Substitutions in a minibinder against cytochrome C

The target was cytochrome C from Roseobacteraceae: MKRYVTLALAMAGTAAIAHSDVKDPNVQKRMAGMKEMAAQMKTLGAMSKGQSTFDASAANAALDAISTQATSIPALFEVEANDPQSEALPRIWTDHDTFINHAARLNETAETLTGTVQQKSDLGRAMKQLGQSCRGCHETFKE

Starting minibinder: SLEEAREKLEELLEEAPRITSSQYLDRFLDILDDSGLDPDSEEFAELFWEAFEEMLEAHPGFENM

Modelled complex:
Amino acid sequence: MKRYVTLALAMAGTAAIAHSDVKDPNVQKRMAGMKEMAAQMKTLGAMSKGQSTFDASAANAALDAISTQATSIPALFEVEANDPQSEALPRIWTDHDTFINHAARLNETAETLTGTVQQKSDLGRAMKQLGQSCRGCHETFKE
Amino acid sequence: SLEEAREKLEELLEEAPRITSSQYLDRFLDILDDSGLDPDSEEFAELFWEAFEEMLEAHPGFENM
Repeated sequence: MKRYVTLALAMAGTAAIAHSDVKDPNVQKRMAGMKEMAAQMKTLGAMSKGQSTFDASAANAALDAISTQATSIPALFEVEANDPQSEALPRIWTDHDTFINHAARLNETAETLTGTVQQKSDLGRAMKQLGQSCRGCHETFKE
Repeated sequence: SLEEAREKLEELLEEAPRITSSQYLDRFLDILDDSGLDPDSEEFAELFWEAFEEMLEAHPGFENM
């Protein structure tokens, strides 16, 4: 069986290399935080397609990790900084209160979803609600 | 329907170079909402992740804030 071959997984560092040119530590931290949330979405998605075995504990841990990362968003965007490789818009800082409210809503969404995924068929609703939160922020504050 | 949603997602993927990552996210979510699939179905979950994964491949900058 291909069990440990696929494990070799992995992984690690392929995507991170594309951003080695970003010099500002504030921008580096923001992008790493967003990559972490995307990685948690990938964990949920892999279970939904059968790329990994469904595990309710792992699914709810991913949701909790998204919630925790969302609590870091205000600090990550506190200092105005940018880079040509970042898709963050200046409006993050000119309308900062609205931006912070979106981060709070993402945290609430992920926190409410944590513990609610008990079977594979629950994954779609969870990913949909998270995606709607991403859209709500991204349509105003991201390219 | 699943088939119609997949066709629209294929068309969206073809447009990817001409739109932003935020526009891509908005459109794929609308396509899934318009599909008529039950969000509590495994088919919806599989389609959502397929669309999300394609977005990440087409727009590597999606994660870059």

All structures and binding effects were computed rather than measured, with variants judged by a model's score for the interface.

The first variant, binder substitutions T20I and N64D, was inferior to the starting sequence by the score. I20 still lay against target E143, and D64 added a salt bridge to target K35. Binder S22, however, lost two hydrogen bonds to the target backbone, which may have outweighed the new charge pair.

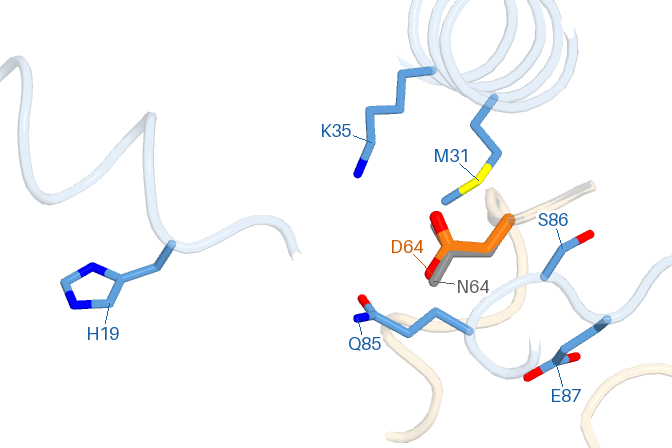
N64D near target M31, K35 and E87, with the old side chain gray, the new one orange and target residues blue. These views use one predicted model apiece and draw its polar contacts as dashes; the text counts only contacts that most of the models share.

S22T with D33E also scored as inferior. T22 gained contact with target E139 but lacked serine's hydrogen bond to the target H138 backbone. The longer E33 paired with target R135 instead of K128. Either change could have been responsible.

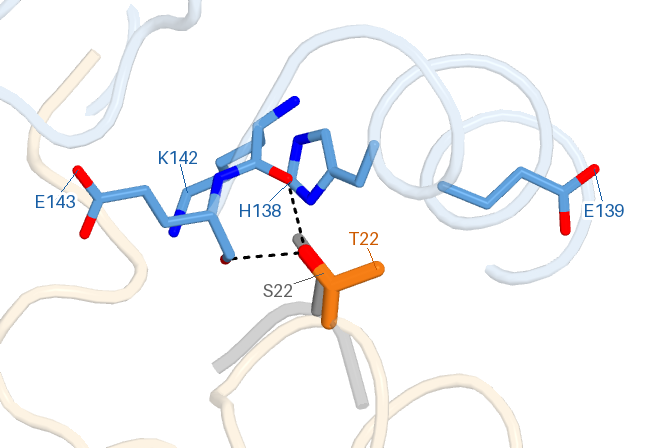
S22T beside target H138, E139, K142 and E143.

Combining L29N and E53W gave a far inferior variant, which could not be placed reliably on the target. L29 had rested on target G131, Q132 and R135, while E53 had paired with target K49. Removing a nonpolar contact and a salt bridge together was a plausible cause.

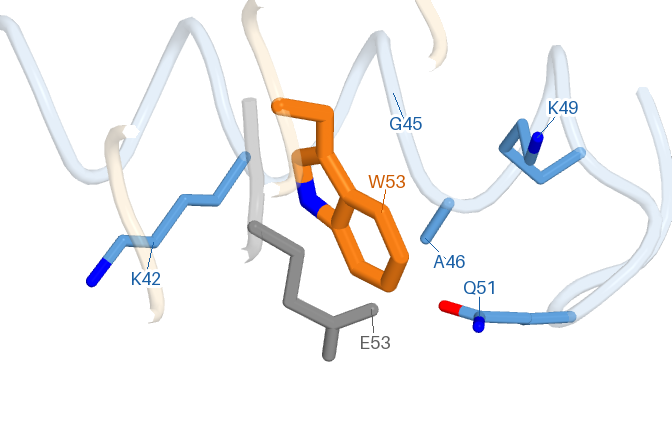
E53W with target K42, G45 and K49.

E63V with M65R was far inferior by the score. The binder's terminal methionine had nestled among target M34, F77, A88, I92 and F141. Arginine retained only M34 and F77 from that group, although it hydrogen-bonded to target H138. A charge probably suited this hydrophobic pocket poorly, but V63 also gave up a salt bridge to target K42.

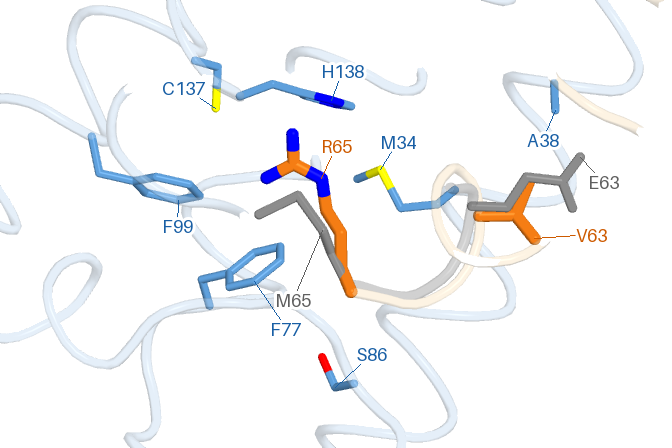
M65R and E63V among target M34, F77, S86 and H138.

S22T with W49L proved superior and became the parent sequence. L49 kept tryptophan's contacts with target K42, G45 and K49 but no longer reached M41, and T22 again touched target E139. Nearby, binder E46 gained contact with target S48 and K49, and binder F52 with target A38. A smaller residue 49 may have let the binder's third helix settle differently, though neither substitution was tested alone.

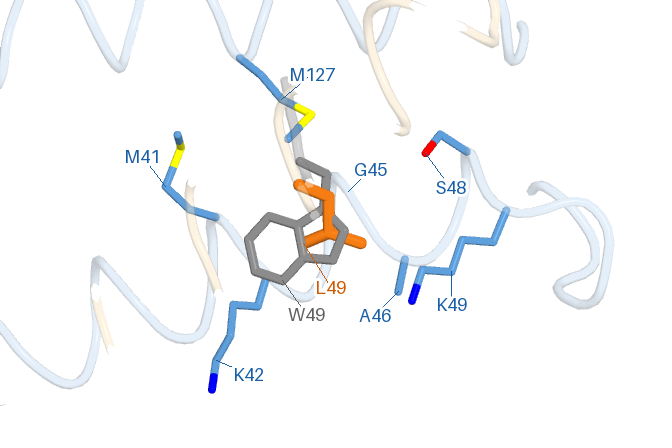
W49L facing target M41, K42, G45 and K49.

The E42W and F52E variant was far inferior to this parent, and its binding mode was uncertain. E42 had only grazed target K120, whereas F52 had covered target A38, M41 and K42. Putting a carboxylate against that largely nonpolar patch seemed the likelier problem.

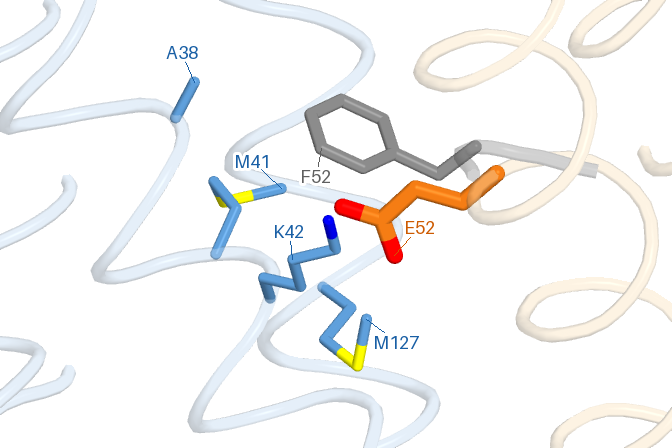
F52E near target A38, M41 and K42.

L29R with N64L was likewise far inferior and yielded no dependable complex. Arginine would bring a positive charge beside target R135, where leucine had packed. The loss of binder N64, which had lain against target M31, could also have contributed.

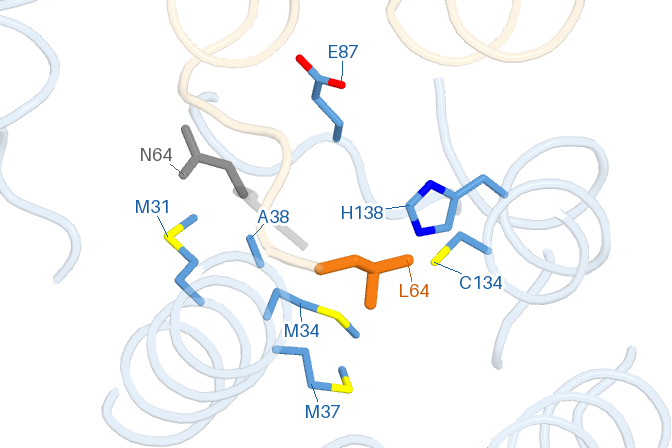
N64L laid onto the earlier design's pose, near target M31, M34 and E87.

By the score, F44Y with E63T was superior, and both were carried into the parent sequence. Y44 preserved the aromatic packing against target G124 and K128. The shorter, uncharged T63 touched target M34 and K35 instead of K35 and A38, and binder D33 gained a salt bridge to target R135. These modest shifts did not reveal which substitution mattered.

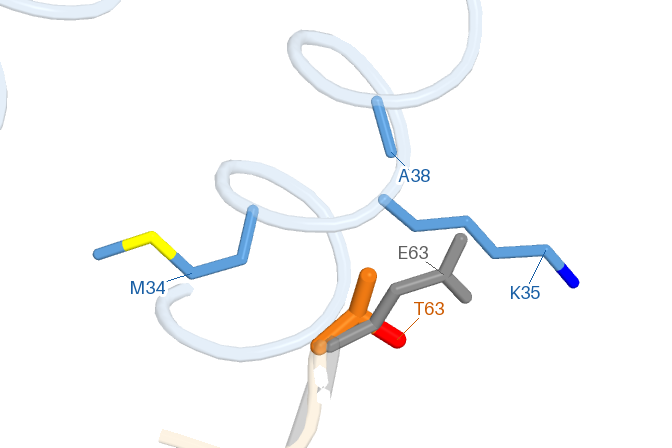
E63T beside target M34, K35 and A38.

D26P with L49K left the score essentially unchanged, so the parent was kept. Proline still touched target R135 but lost the salt bridge and hydrogen bond to it. The new binder lysine lay against target G45 and A46. Apparently neither that salt bridge nor a hydrophobic residue 49 was indispensable.

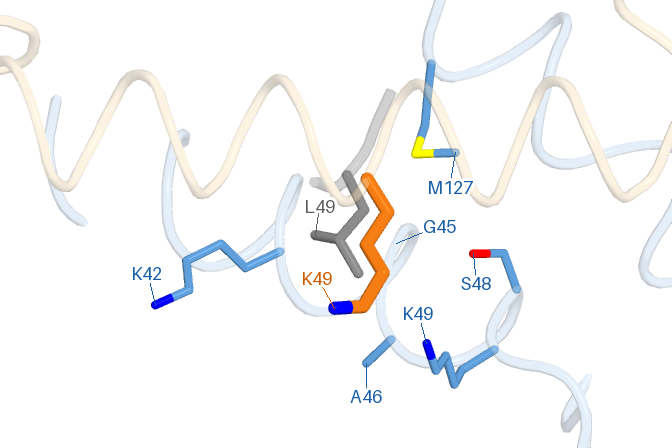
Binder L49K near target G45, A46 and K49.

A far inferior score followed from L25V and Y44E. Leucine had packed against target C134 and R135, whereas the shorter valine hardly reached R135. E44 formed a salt bridge with target K128 but surrendered the ring's packing there and at G124. The charge pair seemed a poor replacement for the surface lost at the two positions.

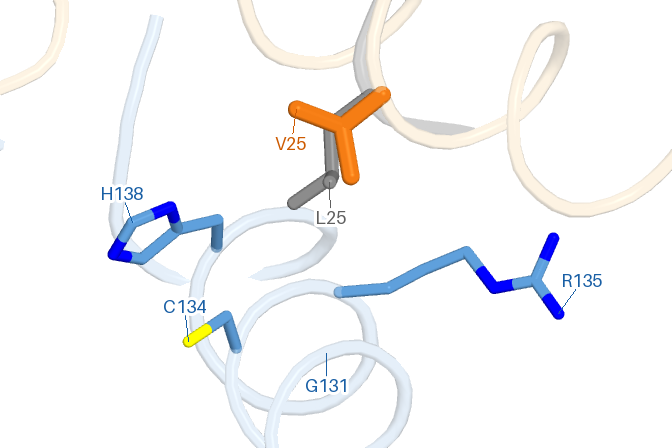
L25V facing target C134, R135 and H138.

S21Q with F52L was also far inferior. Glutamine failed to reproduce serine's hydrogen bonds to target E87 and K142. L52 held on to target M41 but lost A38 and K42. Size probably mattered at one or both sites, since each replacement kept the original polar or nonpolar character.

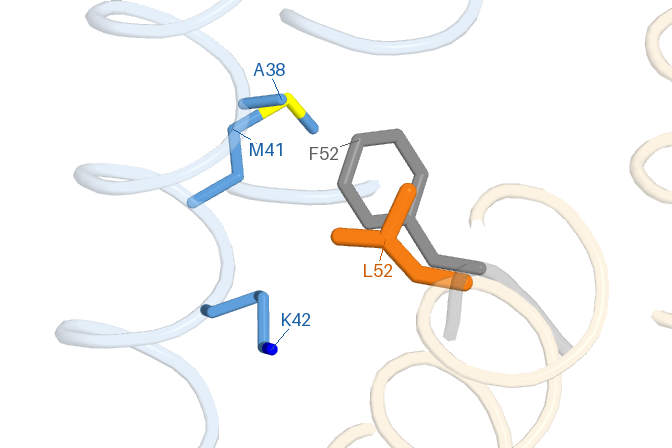
F52L against target A38, M41 and K42.

The variant carrying T20N and L25K scored as far inferior. N20 kept its contact with target E143, and K25 touched target C134, R135 and H138, so lost packing was no explanation. A positive charge beside R135 may have been unfavorable, and binder D26 and D33 each lost a polar interaction with that arginine.

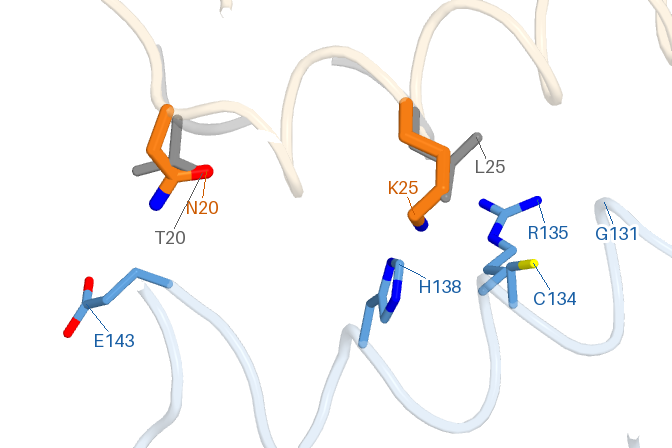
L25K and T20N with target C134, R135, H138 and E143.

E53D together with F62D was far inferior to the parent sequence. D53 made a salt bridge with target K42, but D62 scarcely met target H138, where the phenyl ring had packed, and its backbone hydrogen bond to target K142 disappeared. Loss of the ring was a likely cause, although binder E46 also lost contacts.

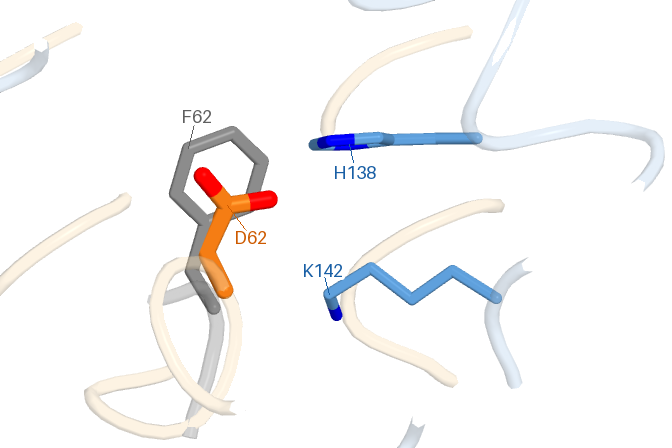
F62D beside target H138 and K142.

L49W with N64D scored level with the parent and was not retained. Tryptophan added contacts with target M41 and M127. D64 paired with target K35 and hydrogen-bonded to H19, but sat near the like charge of target E87, and binder S21 lost its hydrogen bond to that glutamate. Gains and losses may have cancelled.

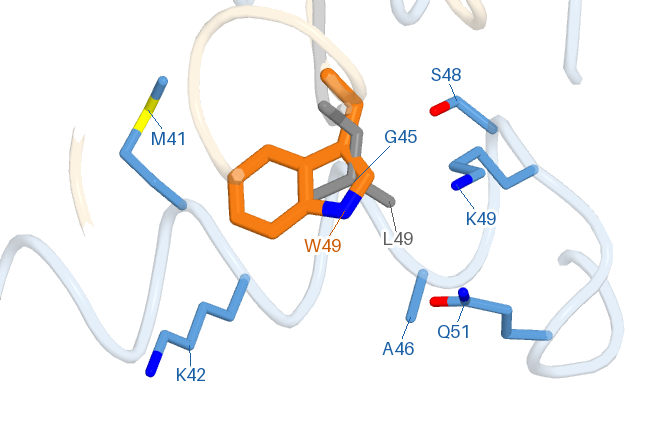
L49W near target M41, K42, G45 and K49.

G61Y with F62W was inferior by the score. W62 kept target H138 and also reached C134. Y61 touched target A18 but lost glycine's backbone hydrogen bond to target K142. Glycine permits backbone angles that other residues resist, so the bulkier pair may have distorted this binder loop.

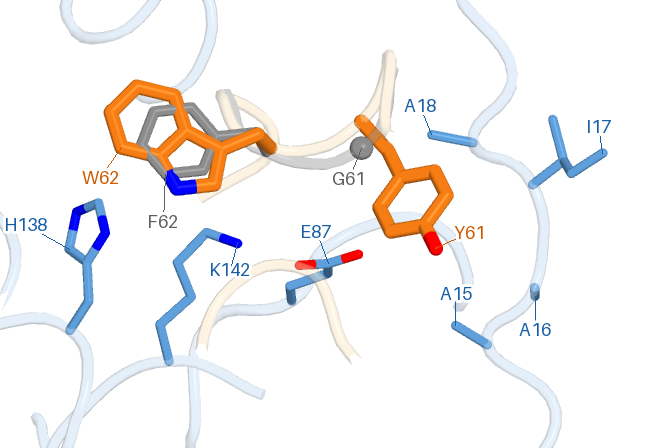
F62W and G61Y with target A18, H138 and K142.

A45G with L49A was superior and became the parent sequence. Binder G45, like the alanine before it, only brushed the target, and A49 still met target G45 and K49 while losing K42. Binder E42 gained contact with target S121, binder E50 with target K49, and the binder M65 backbone hydrogen-bonded to target R30. Smaller side chains may have eased the approach of the third helix, despite binder D33 losing its interactions with target Q132 and R135.

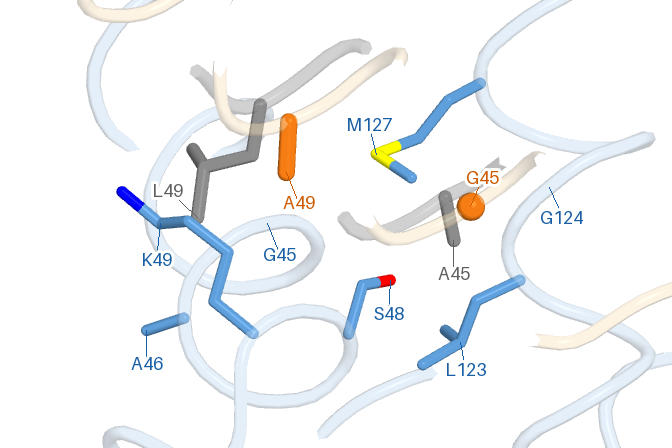
Binder L49A and A45G facing target G45, S48, K49 and M127.

That variant was the best overall and far superior to the start by the score, with a confidently predicted interface. It carried S22T, F44Y, A45G, W49A and E63T.

Final sequence: SLEEAREKLEELLEEAPRITSTQYLDRFLDILDDSGLDPDSEEYGELFAEAFEEMLEAHPGFTNM

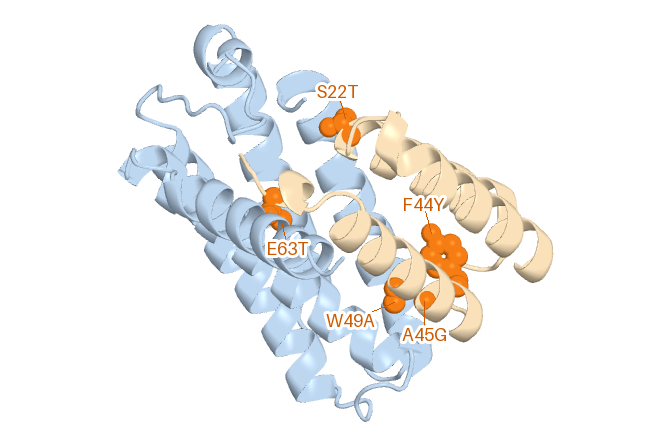
The final complex, with the target pale blue, the binder pale orange and side chains that differ from the start as orange spheres.

Overall, the predictions favored a binder that kept its nonpolar anchors: L25 and L29 along target C134 and R135, F52 on target M41, F62 on target H138, and M65 in the pocket around target M34 and F77. They also favored an aromatic residue 44 against target G124 and K128. Binder F48 packed against target M41, M127 and K128 but was never varied. Around these anchors, the best model used small hydroxyl residues at 21 and 22 to hydrogen-bond to the target's C-terminal end, and aspartates at 26, 30, 33 and 40 to pair with target R135, K128 and R125. It had threonine at 63, glycine at 61, and small residues at 45 and 49, although position 49 accepted widely different side chains.

Because substitutions came in pairs, preferences at single positions remained inferences. The clearest pattern was that every variant placing a charge at binder position 25, 29, 44, 52, 62 or 65 was far inferior, even when a new salt bridge formed. The predictions also disfavored the variants that shortened L25 or F52 or enlarged the loop residues 61 and 62.